Target: a leucine-rich repeat-containing N-terminal plant-type domain-containing protein from Pythium, which may be one domain of a longer protein: MATRSALVVATVIALSVANAAQATSRSELGALKLLFWATEGAQWANTWDVQRPEADPCIENWYGIRCDDDGHIISIRLPRNNLIGYIPVEFPRPALSYLRELDLSSNFLTGAVPASISRLTSLRVLRLDNNWFIGKLPSSLSQLSDLEYLYVR

Starting nanobody, numbered, like the target, sequentially along the chain: QVQLVESGGGLVQAGASLRLSCAASGSLLSAVKNRMGWYRQAPGKQRELVAAIQSDAIPTNYADSVKGRFTISRDRAKNMVYLQMNSLKPEDTAVYYCNFKVFRGGKLRGSWGQGTQVTVSS

Folding the sequences together gives this model.
């Protein structure tokens, strides 16, 4: 009698935690996939299984991804992870508005840092140092009022 | 273009060590920033990163499965890159490939070696 009730409660609690991660939107997942494909994600040192039909970065604890209790992505940490390629101009799309930390340091990223990075309006830490970026940082980065740490080289 | 030749593979017992070498030659080696890496491919598996090192040797990149056991190093004067493999496990059995990458002329360019077999028996 009590053991069945305790099992049901435990199951509901586990499902409630899993359902909180369902708040991770398709647009946030899409932003991660843009980064994955533009940087040879299948060859990263620690990689993501982006092709699973039910992929959820928060529930599945994707490498370098941290989420809040509502399933929003708040941190992307991929330092020294063999990212080869570029940050696409579409990244982050209209997504990742809760992201507080983006660390892509010590990889092999090329091209310019796109102005679209300034759409990360909650960003507090941006690490892009030790890469192959060219050109100047976009002036729009000055619009990131919460930014506390900026590492670009 | 860069040509890459691996050596140092072989058959060893679990717990043993091996040192792989990759000799590089060619005109793109003079590029200021370039990257050398070791990848491996086990039968029926996809090729995976083992370790990478750029020309300045400041950051190195390791797959989590080899951290603490493998060390990548580079000798720019001899155009060599090395992989010291300690505490080998049967799961390390694979063909090991050397890889070169450089960003030049607005494009990433690269070369692969032909591979060297490492077999770790229990």

Every structure, contact and change in binding described here is a computed prediction; nothing was measured.

## Candidate 1: positions 60 and 101

The first candidate carries T to Y at position 60, in CDR2, and K to R at position 101, in CDR3. It is predicted to bind far more tightly than the starting design.

The binder's T60 only grazes the target's R80. Y60 lies against target residues R80, N82 and F108, and its side chain hydrogen-bonds to N107 and to the backbone of N81, N82 and S106. Its own backbone also bonds to R80. At position 101, arginine keeps lysine's salt bridge with the target's E40 and adds contact with I84.

A likely reason is that tyrosine brings both an aromatic ring and a hydroxyl where threonine offered little, but the two mutations were not separated. Both carry forward, making this the current lead.

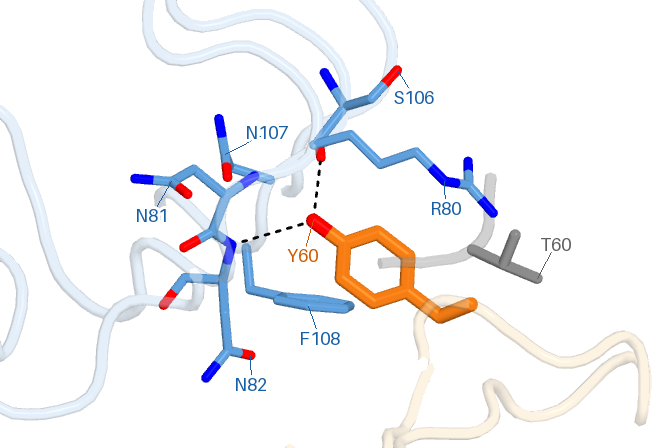
T to Y at position 60, with the old side chain in gray, the new one in orange and target residues R80, N81, N82, S106, N107 and F108 in blue. In every panel, a dashed line is a polar contact in that particular model; the description keeps to bonds found in a majority of the models.

## Candidate 2: positions 34 and 35

Two neighbours in CDR1 change: N to S at position 34 and R to T at position 35. The modelled interface deteriorates plainly against the current lead.

In the lead, the binder's R35 hydrogen-bonds to the target's N82 and rests on I84, F108 and W132. T35 keeps only F108 and W132. Position 34 touches W132 lightly with either residue. Y60 also loses its bonds to the backbone of N81, N82 and S106.

Threonine is shorter and uncharged, which probably explains the lost reach at position 35. The lead stays as it was.

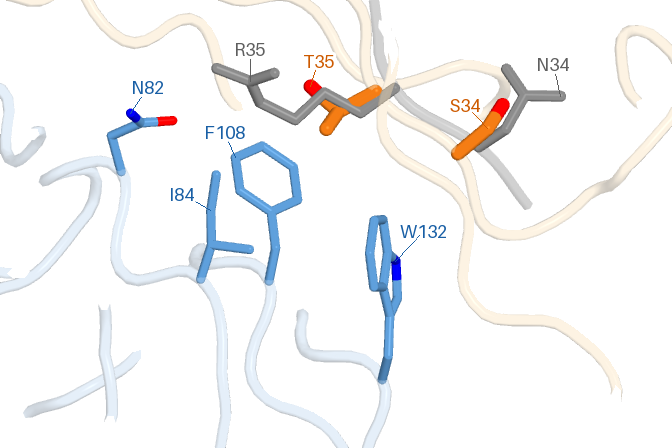
R to T at position 35 and N to S at position 34, with target residues N82, I84, F108 and W132.

## Candidate 3: positions 35 and 108

This candidate combines R to L at position 35 with L to F at position 108, in CDR3. It scores plainly below the current lead in predicted binding.

F108 on the binder does reach further than leucine, adding the target's G85, T110 and W132 to the existing contact with I84. L35 still rests on I84 and F108 but gives up W132 and the hydrogen bond to N82.

Leucine's side chain cannot hydrogen-bond, so the likeliest cost is that lost polar contact, which the extra aromatic surface does not appear to repay. The lead is unchanged.

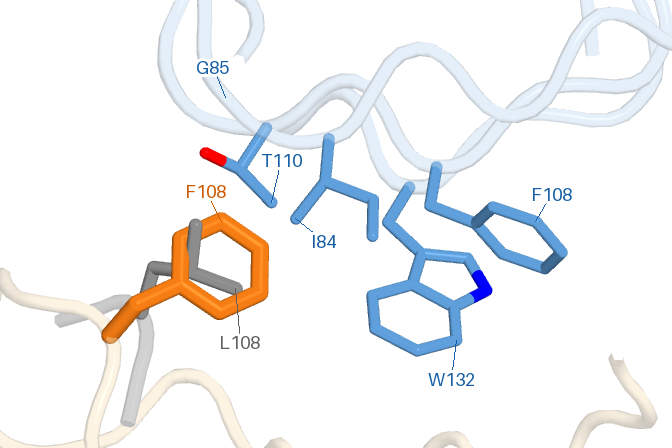
L to F at position 108, with target residues I84, G85, F108, T110 and W132.

## Candidate 4: positions 35, 60 and 103

Here R becomes K at position 35, Y becomes D at position 60, and F becomes T at position 103, in CDR3. Predicted affinity falls a long way.

The model gives no trustworthy placement for this candidate, so its new contacts cannot be read. What is at stake is clear from the lead: R35's contacts, Y60's broad set of bonds, and F103's packing against the target's T110, W132 and I134.

Aspartate and threonine both lack an aromatic ring, so lost surface contact is a plausible cause, though three simultaneous changes hide their separate shares. None is kept.

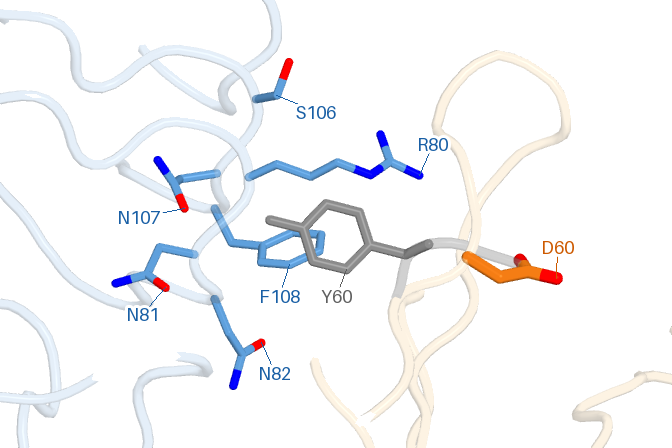
Y to D at position 60, laid onto the earlier design's pose, with target residues R80, N81, N82, S106, N107 and F108.

## Candidate 5: positions 35, 60 and 101

The mutations are R to L at position 35, Y to F at position 60 and R to S at position 101. Against the lead, this is a large predicted loss.

Once more the binding pose is too uncertain to interpret. In the lead, the binder's R101 pairs with the target's E40, and Y60 hydrogen-bonds through its side chain.

Serine has no charge to offer E40, and phenylalanine has no hydroxyl, so a loss of polar contacts probably contributes. Nothing carries forward.

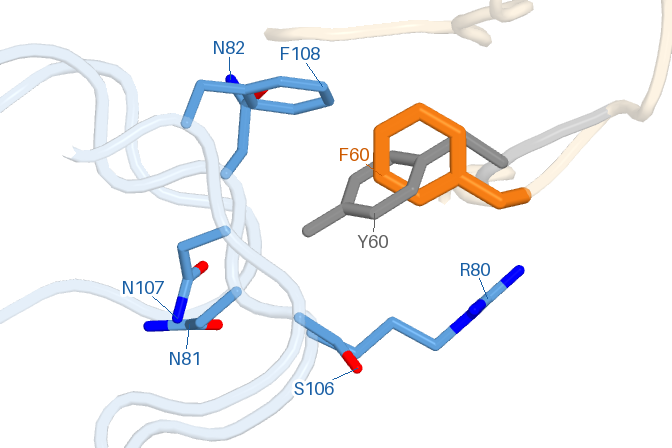
Y to F at position 60, laid onto the earlier design's pose, with target residues R80, N81, N82, S106, N107 and F108.

## Candidate 6: positions 34, 35 and 59

This one has N to D at position 34, R to Q at position 35 and P to G at position 59, in CDR2. It is predicted to bind more weakly than the lead, by a plain margin.

Q35 preserves the hydrogen bond to the target's N82 and the contact with F108, but leaves I84 and W132. D34 still only brushes W132, while G59 loses the slight contact P59 had with R80. Y60 also loses its packing on R80 and its bonds to the backbone of N81 and N82.

Glutamine is polar but smaller than arginine, so it may simply cover less of the target. The lead stands.

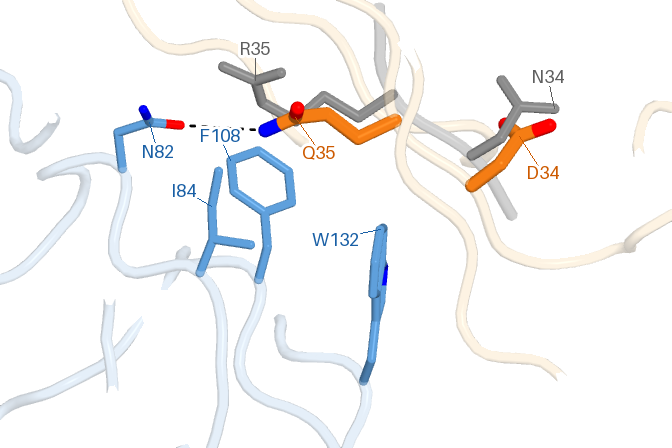
R to Q at position 35 and N to D at position 34, with target residues N82, I84, F108 and W132.

## Candidate 7: positions 60, 101 and 108

Y to N at position 60 joins R to K at position 101 and L to I at position 108. The modelled interface deteriorates sharply.

K101 retains both the salt bridge with the target's E40 and the contact with I84. I108 keeps I84 and gains T110. N60, by contrast, has no lasting contact with the target, and small gains by the binder's L49, P59 and N61 do not offset the overall loss.

The contacts point to position 60: asparagine is polar but lacks tyrosine's large ring. That remains an inference, since the mutations came together. The lead is retained.

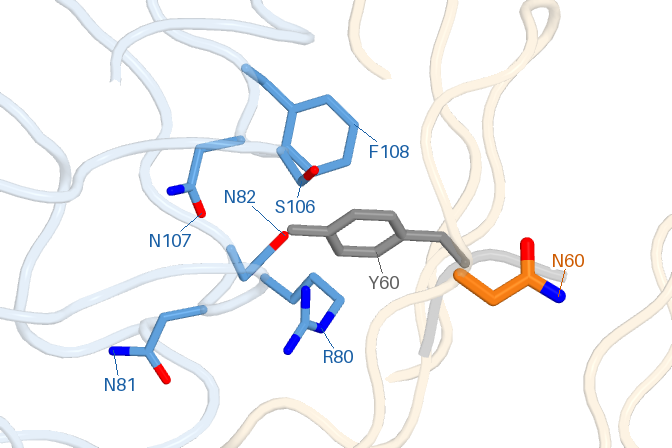
Y to N at position 60, with target residues R80, N81, N82, S106, N107 and F108.

## Candidate 8: positions 60 and 108

Y to F at position 60 is paired with L to V at position 108. Predicted affinity drops far below the lead's.

No dependable pose emerges, so the contacts cannot show how either new side chain sits. In the lead, the binder's L108 rests on the target's I84, while Y60 combines packing with several hydrogen bonds.

Phenylalanine keeps the ring but cannot replace the hydroxyl's bonds, a probable part of the loss. The smaller valine could contribute too. Both mutations are dropped.

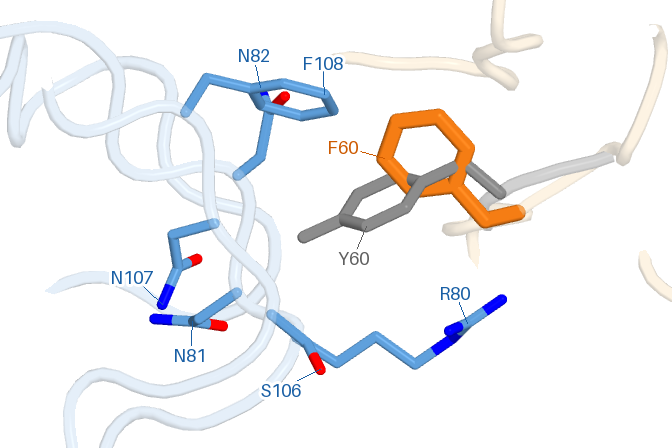
Y to F at position 60, laid onto the earlier design's pose, with target residues R80, N81, N82, S106, N107 and F108.

## Candidate 9: positions 34, 60 and 101

The changes are N to I at position 34, Y to M at position 60 and R to I at position 101. This candidate scores far below the current lead in predicted binding.

M60 makes no stable contact with the target. I101 still touches I84 but loses the salt bridge with E40, and I34 merely skims W132. Elsewhere on the binder, R35 and L108 both lose I84.

Isoleucine carries no charge, so it cannot pair with E40; that and the empty position 60 are the clearest suspects. The lead is untouched.

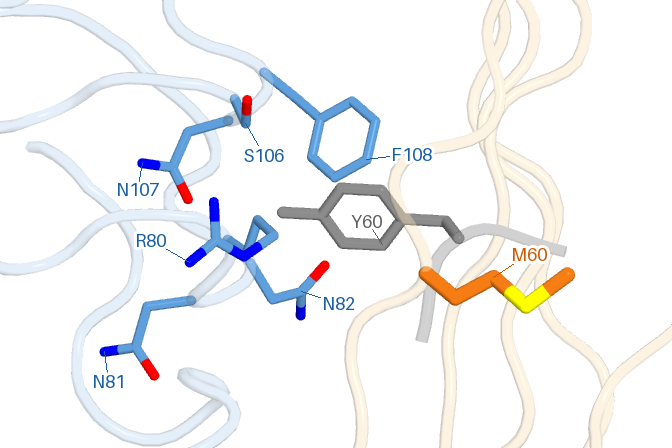
Y to M at position 60, with target residues R80, N81, N82, S106, N107 and F108.

## Candidate 10: positions 33, 54 and 60

K to Y at position 33, in CDR1, comes with Q to L at position 54 and Y to S at position 60, both in CDR2. The result is a large predicted loss.

The new arrangement cannot be modelled with confidence. In the lead, the binder's K33 sits against the target's W132 and Q54 against F108, with Y60 holding its wider network.

Serine retains a hydroxyl but not the ring, so reduced contact area at position 60 may matter; the other two shares are unknown. None of the three is adopted.

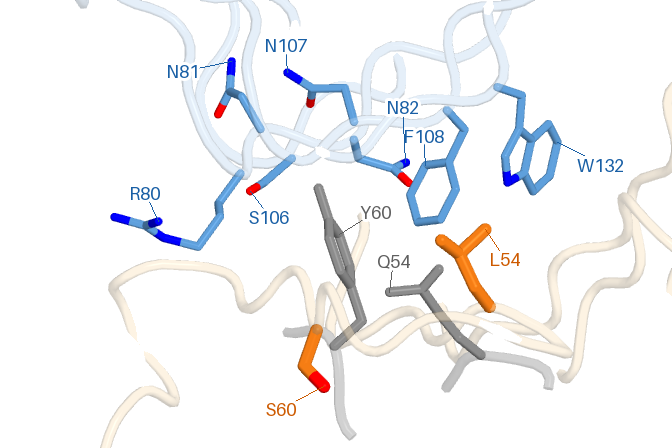
Y to S at position 60 and Q to L at position 54, with target residues R80, N81, N82, S106, N107, F108 and W132.

## Candidate 11: positions 33, 102 and 103

This candidate has K to V at position 33, and V to G at position 102 and F to V at position 103, both in CDR3. It is predicted to bind plainly more weakly than the lead.

V33 still rests on the target's W132, and G102 touches that residue as lightly as V102 did. The clearer change is at position 103, where valine keeps W132 but loses T110 and I134. The binder's R35 also loses I84.

Valine is smaller than phenylalanine and has no ring, which fits the reduced contact. The lead remains in place.

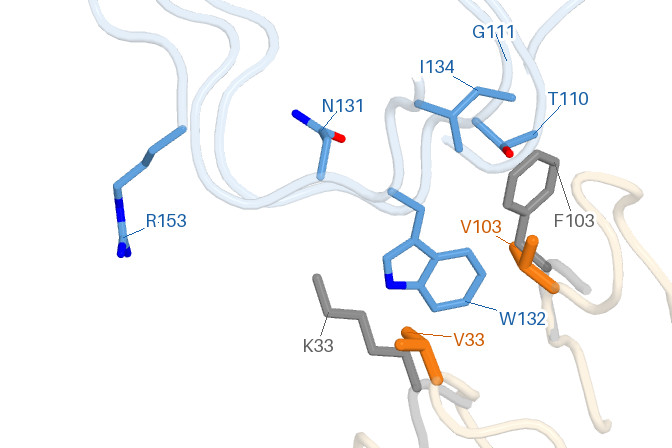
F to V at position 103 and K to V at position 33, with target residues T110, G111, N131, W132, I134 and R153.

## Candidate 12: positions 60, 103 and 108

Y to F at position 60, F to S at position 103 and L to Y at position 108 are tried together. Predicted binding is far weaker than the lead's.

The pose is unreliable, so it is impossible to say whether Y108 finds useful contacts. The lead's F103 packs against the target's T110, W132 and I134.

Serine is small and polar, a poor substitute for that greasy aromatic surface, which may account for some of the loss alongside the missing hydroxyl at position 60. The lead keeps all three original residues.

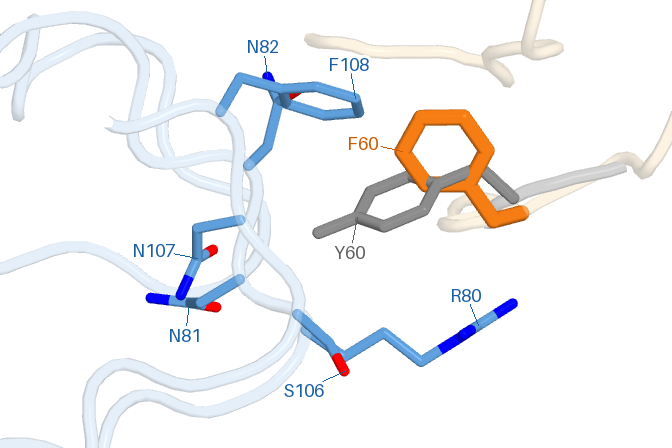
Y to F at position 60, laid onto the earlier design's pose, with target residues R80, N81, N82, S106, N107 and F108.

## Candidate 13: positions 101 and 102

Two adjacent CDR3 residues change: R to I at position 101 and V to R at position 102. The modelled interface is much worse than the lead's.

With no settled pose, any new contacts are unknown. In the lead, R101 forms the salt bridge with the target's E40, while V102 scarcely meets W132.

The pair moves the positive charge one position along the chain, and the likely problem is that arginine at 102 does not replace the one lost at 101. Neither mutation is kept.

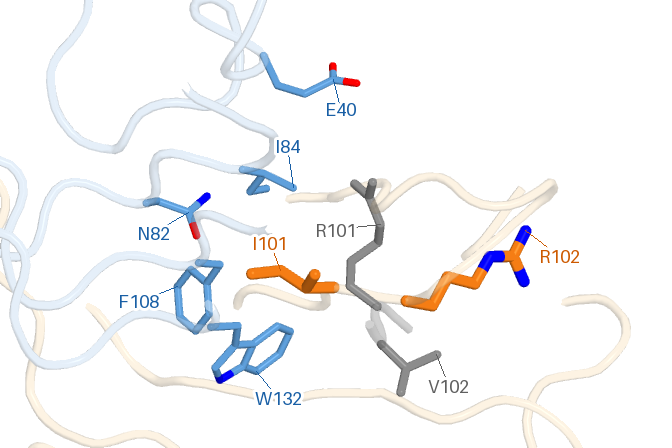
R to I at position 101 and V to R at position 102, with target residues E40, N82, I84, F108 and W132.

## Candidate 14: positions 35 and 60

R to S at position 35 accompanies Y to F at position 60. Predicted affinity falls heavily relative to the lead.

The candidate's placement is too uncertain for a contact-by-contact comparison. Both mutated residues engage the target's N82 and F108 in the lead.

Serine is much smaller than arginine and uncharged, while phenylalanine lacks tyrosine's hydroxyl, so both changes plausibly hurt. The lead does not move.

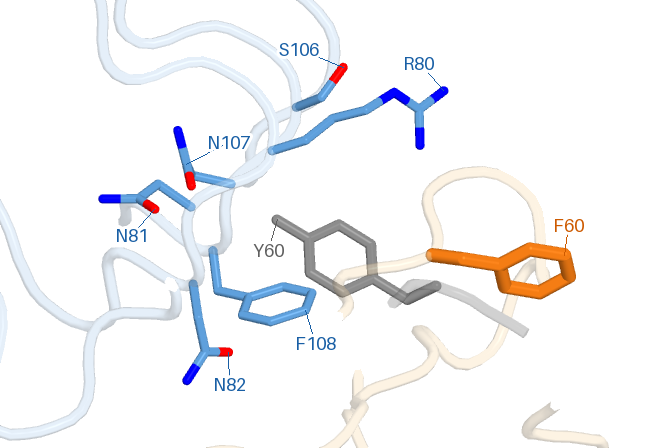
Y to F at position 60, with target residues R80, N81, N82, S106, N107 and F108.

## Candidate 15: positions 34, 60 and 108

The mutations are N to S at position 34, Y to Q at position 60 and L to Y at position 108. This candidate is predicted to bind more tightly than the lead, a plain gain.

The pose shifts. Q60 only glances off the target's R80, giving up nearly everything Y60 did. Y108, however, packs against I84, G85, T110 and W132, and its side chain hydrogen-bonds to the backbone of G85 and F108. S34 still has only slight contact with W132. The binder's A52 now meets F108, and Q54 hydrogen-bonds to W132.

Tyrosine's ring and hydroxyl probably let position 108 supply contacts that leucine could not, though no mutation was tested alone. All three carry forward, alongside R101, as the new current lead.

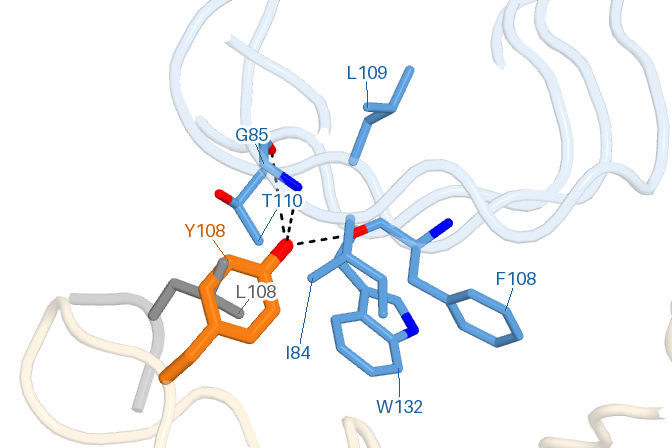
L to Y at position 108, with target residues I84, G85, F108, L109, T110 and W132.

## Candidate 16: positions 33 and 58

K to L at position 33 is combined with I to F at position 58, in CDR2. It is predicted to bind far more weakly than the new lead.

L33 still packs on the target's W132. F58 loses the contact that I58 made with N130, and the neighbouring P59 comes away from R80.

Phenylalanine's larger size may fit poorly at position 58, but these modest contact losses do not fully explain so large a drop. The lead is kept.

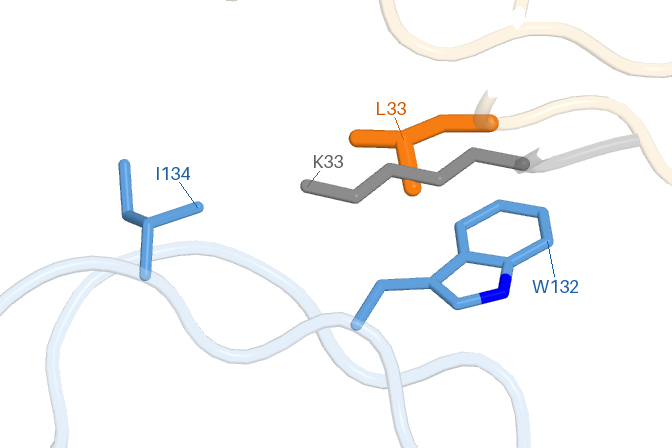
K to L at position 33, with target residues W132 and I134.

## Candidate 17: positions 54, 59 and 101

This candidate carries Q to M at position 54, P to T at position 59 and R to K at position 101. It brings a large predicted loss.

Its pose cannot be trusted. In the lead, the binder's Q54 hydrogen-bonds to and packs on the target's W132, P59 rests on R80, and R101 pairs with E40.

Methionine cannot offer glutamine's side-chain hydrogen bonding, a possible cause. Lysine keeps the positive charge, so charge loss is not the explanation at position 101. None of these mutations is adopted.

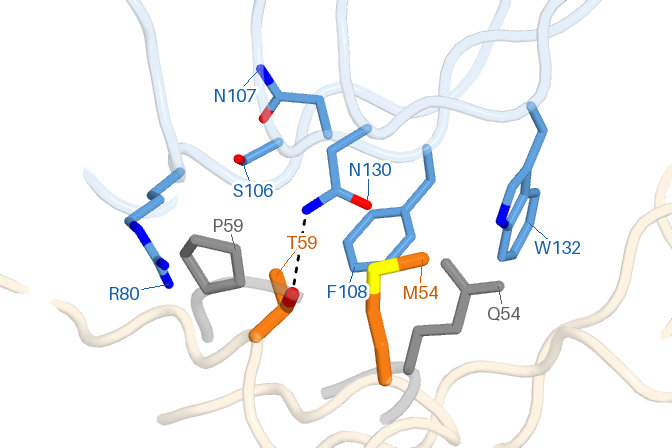
Q to M at position 54 and P to T at position 59, with target residues R80, S106, N107, F108, N130 and W132.

## The overall best

The best design is candidate 15. It differs from the start by N to S at position 34, T to Q at position 60, K to R at position 101 and L to Y at position 108, and is predicted to bind far more tightly than the starting nanobody.

Final nanobody: QVQLVESGGGLVQAGASLRLSCAASGSLLSAVKSRMGWYRQAPGKQRELVAAIQSDAIPQNYADSVKGRFTISRDRAKNMVYLQMNSLKPEDTAVYYCNFRVFRGGKYRGSWGQGTQVTVSS

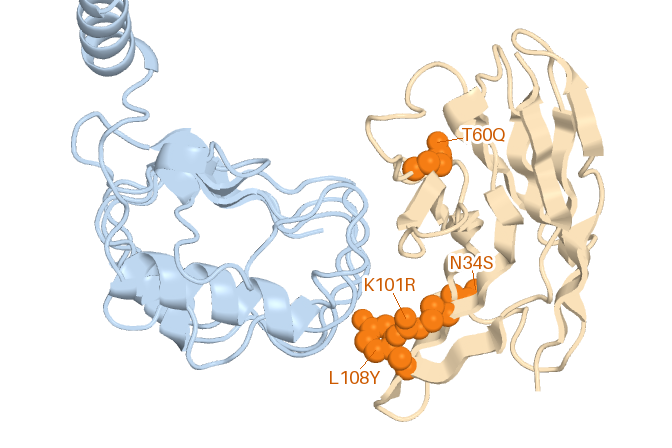
The whole final complex, with the target in pale blue, the binder in pale orange and the side chains that differ from the start as orange spheres.

## What this target wants from a binder

The predictions favor a binder that covers the target's I84, F108, T110 and W132 while meeting its polar and charged neighbours. Most mutations arrived in groups, so these lessons are tendencies, not isolated effects.

At position 35, they favor arginine, which bonds to N82 and packs nearby; every candidate replacing it loses ground. At position 101, a positive charge suits E40. Arginine appears in both leads, and lysine can form the same salt bridge, while candidates with serine or isoleucine fare far worse.

Position 103 favors phenylalanine's broad, nonpolar ring over threonine, serine or valine. Position 108 can use tyrosine's ring and hydroxyl, but only in a suitable setting: tyrosine there also appears in a much weaker candidate that changed positions 60 and 103.

Position 60 depends on context. Tyrosine serves the first lead well, and aspartate, phenylalanine, asparagine, methionine and serine all appear in far weaker candidates. Yet glutamine, with little contact, belongs to the best design, where Y108 does more of the work.

Around the edge, the predictions favor keeping K33, Q54, I58 and P59, though no replacement was tested alone. Position 34 looks less decisive, since its contact stays slight throughout. Above all, they advise against giving up the charge at 101 or the aromatic ring at 103, and against judging a mutation at 60 or 108 without considering the other.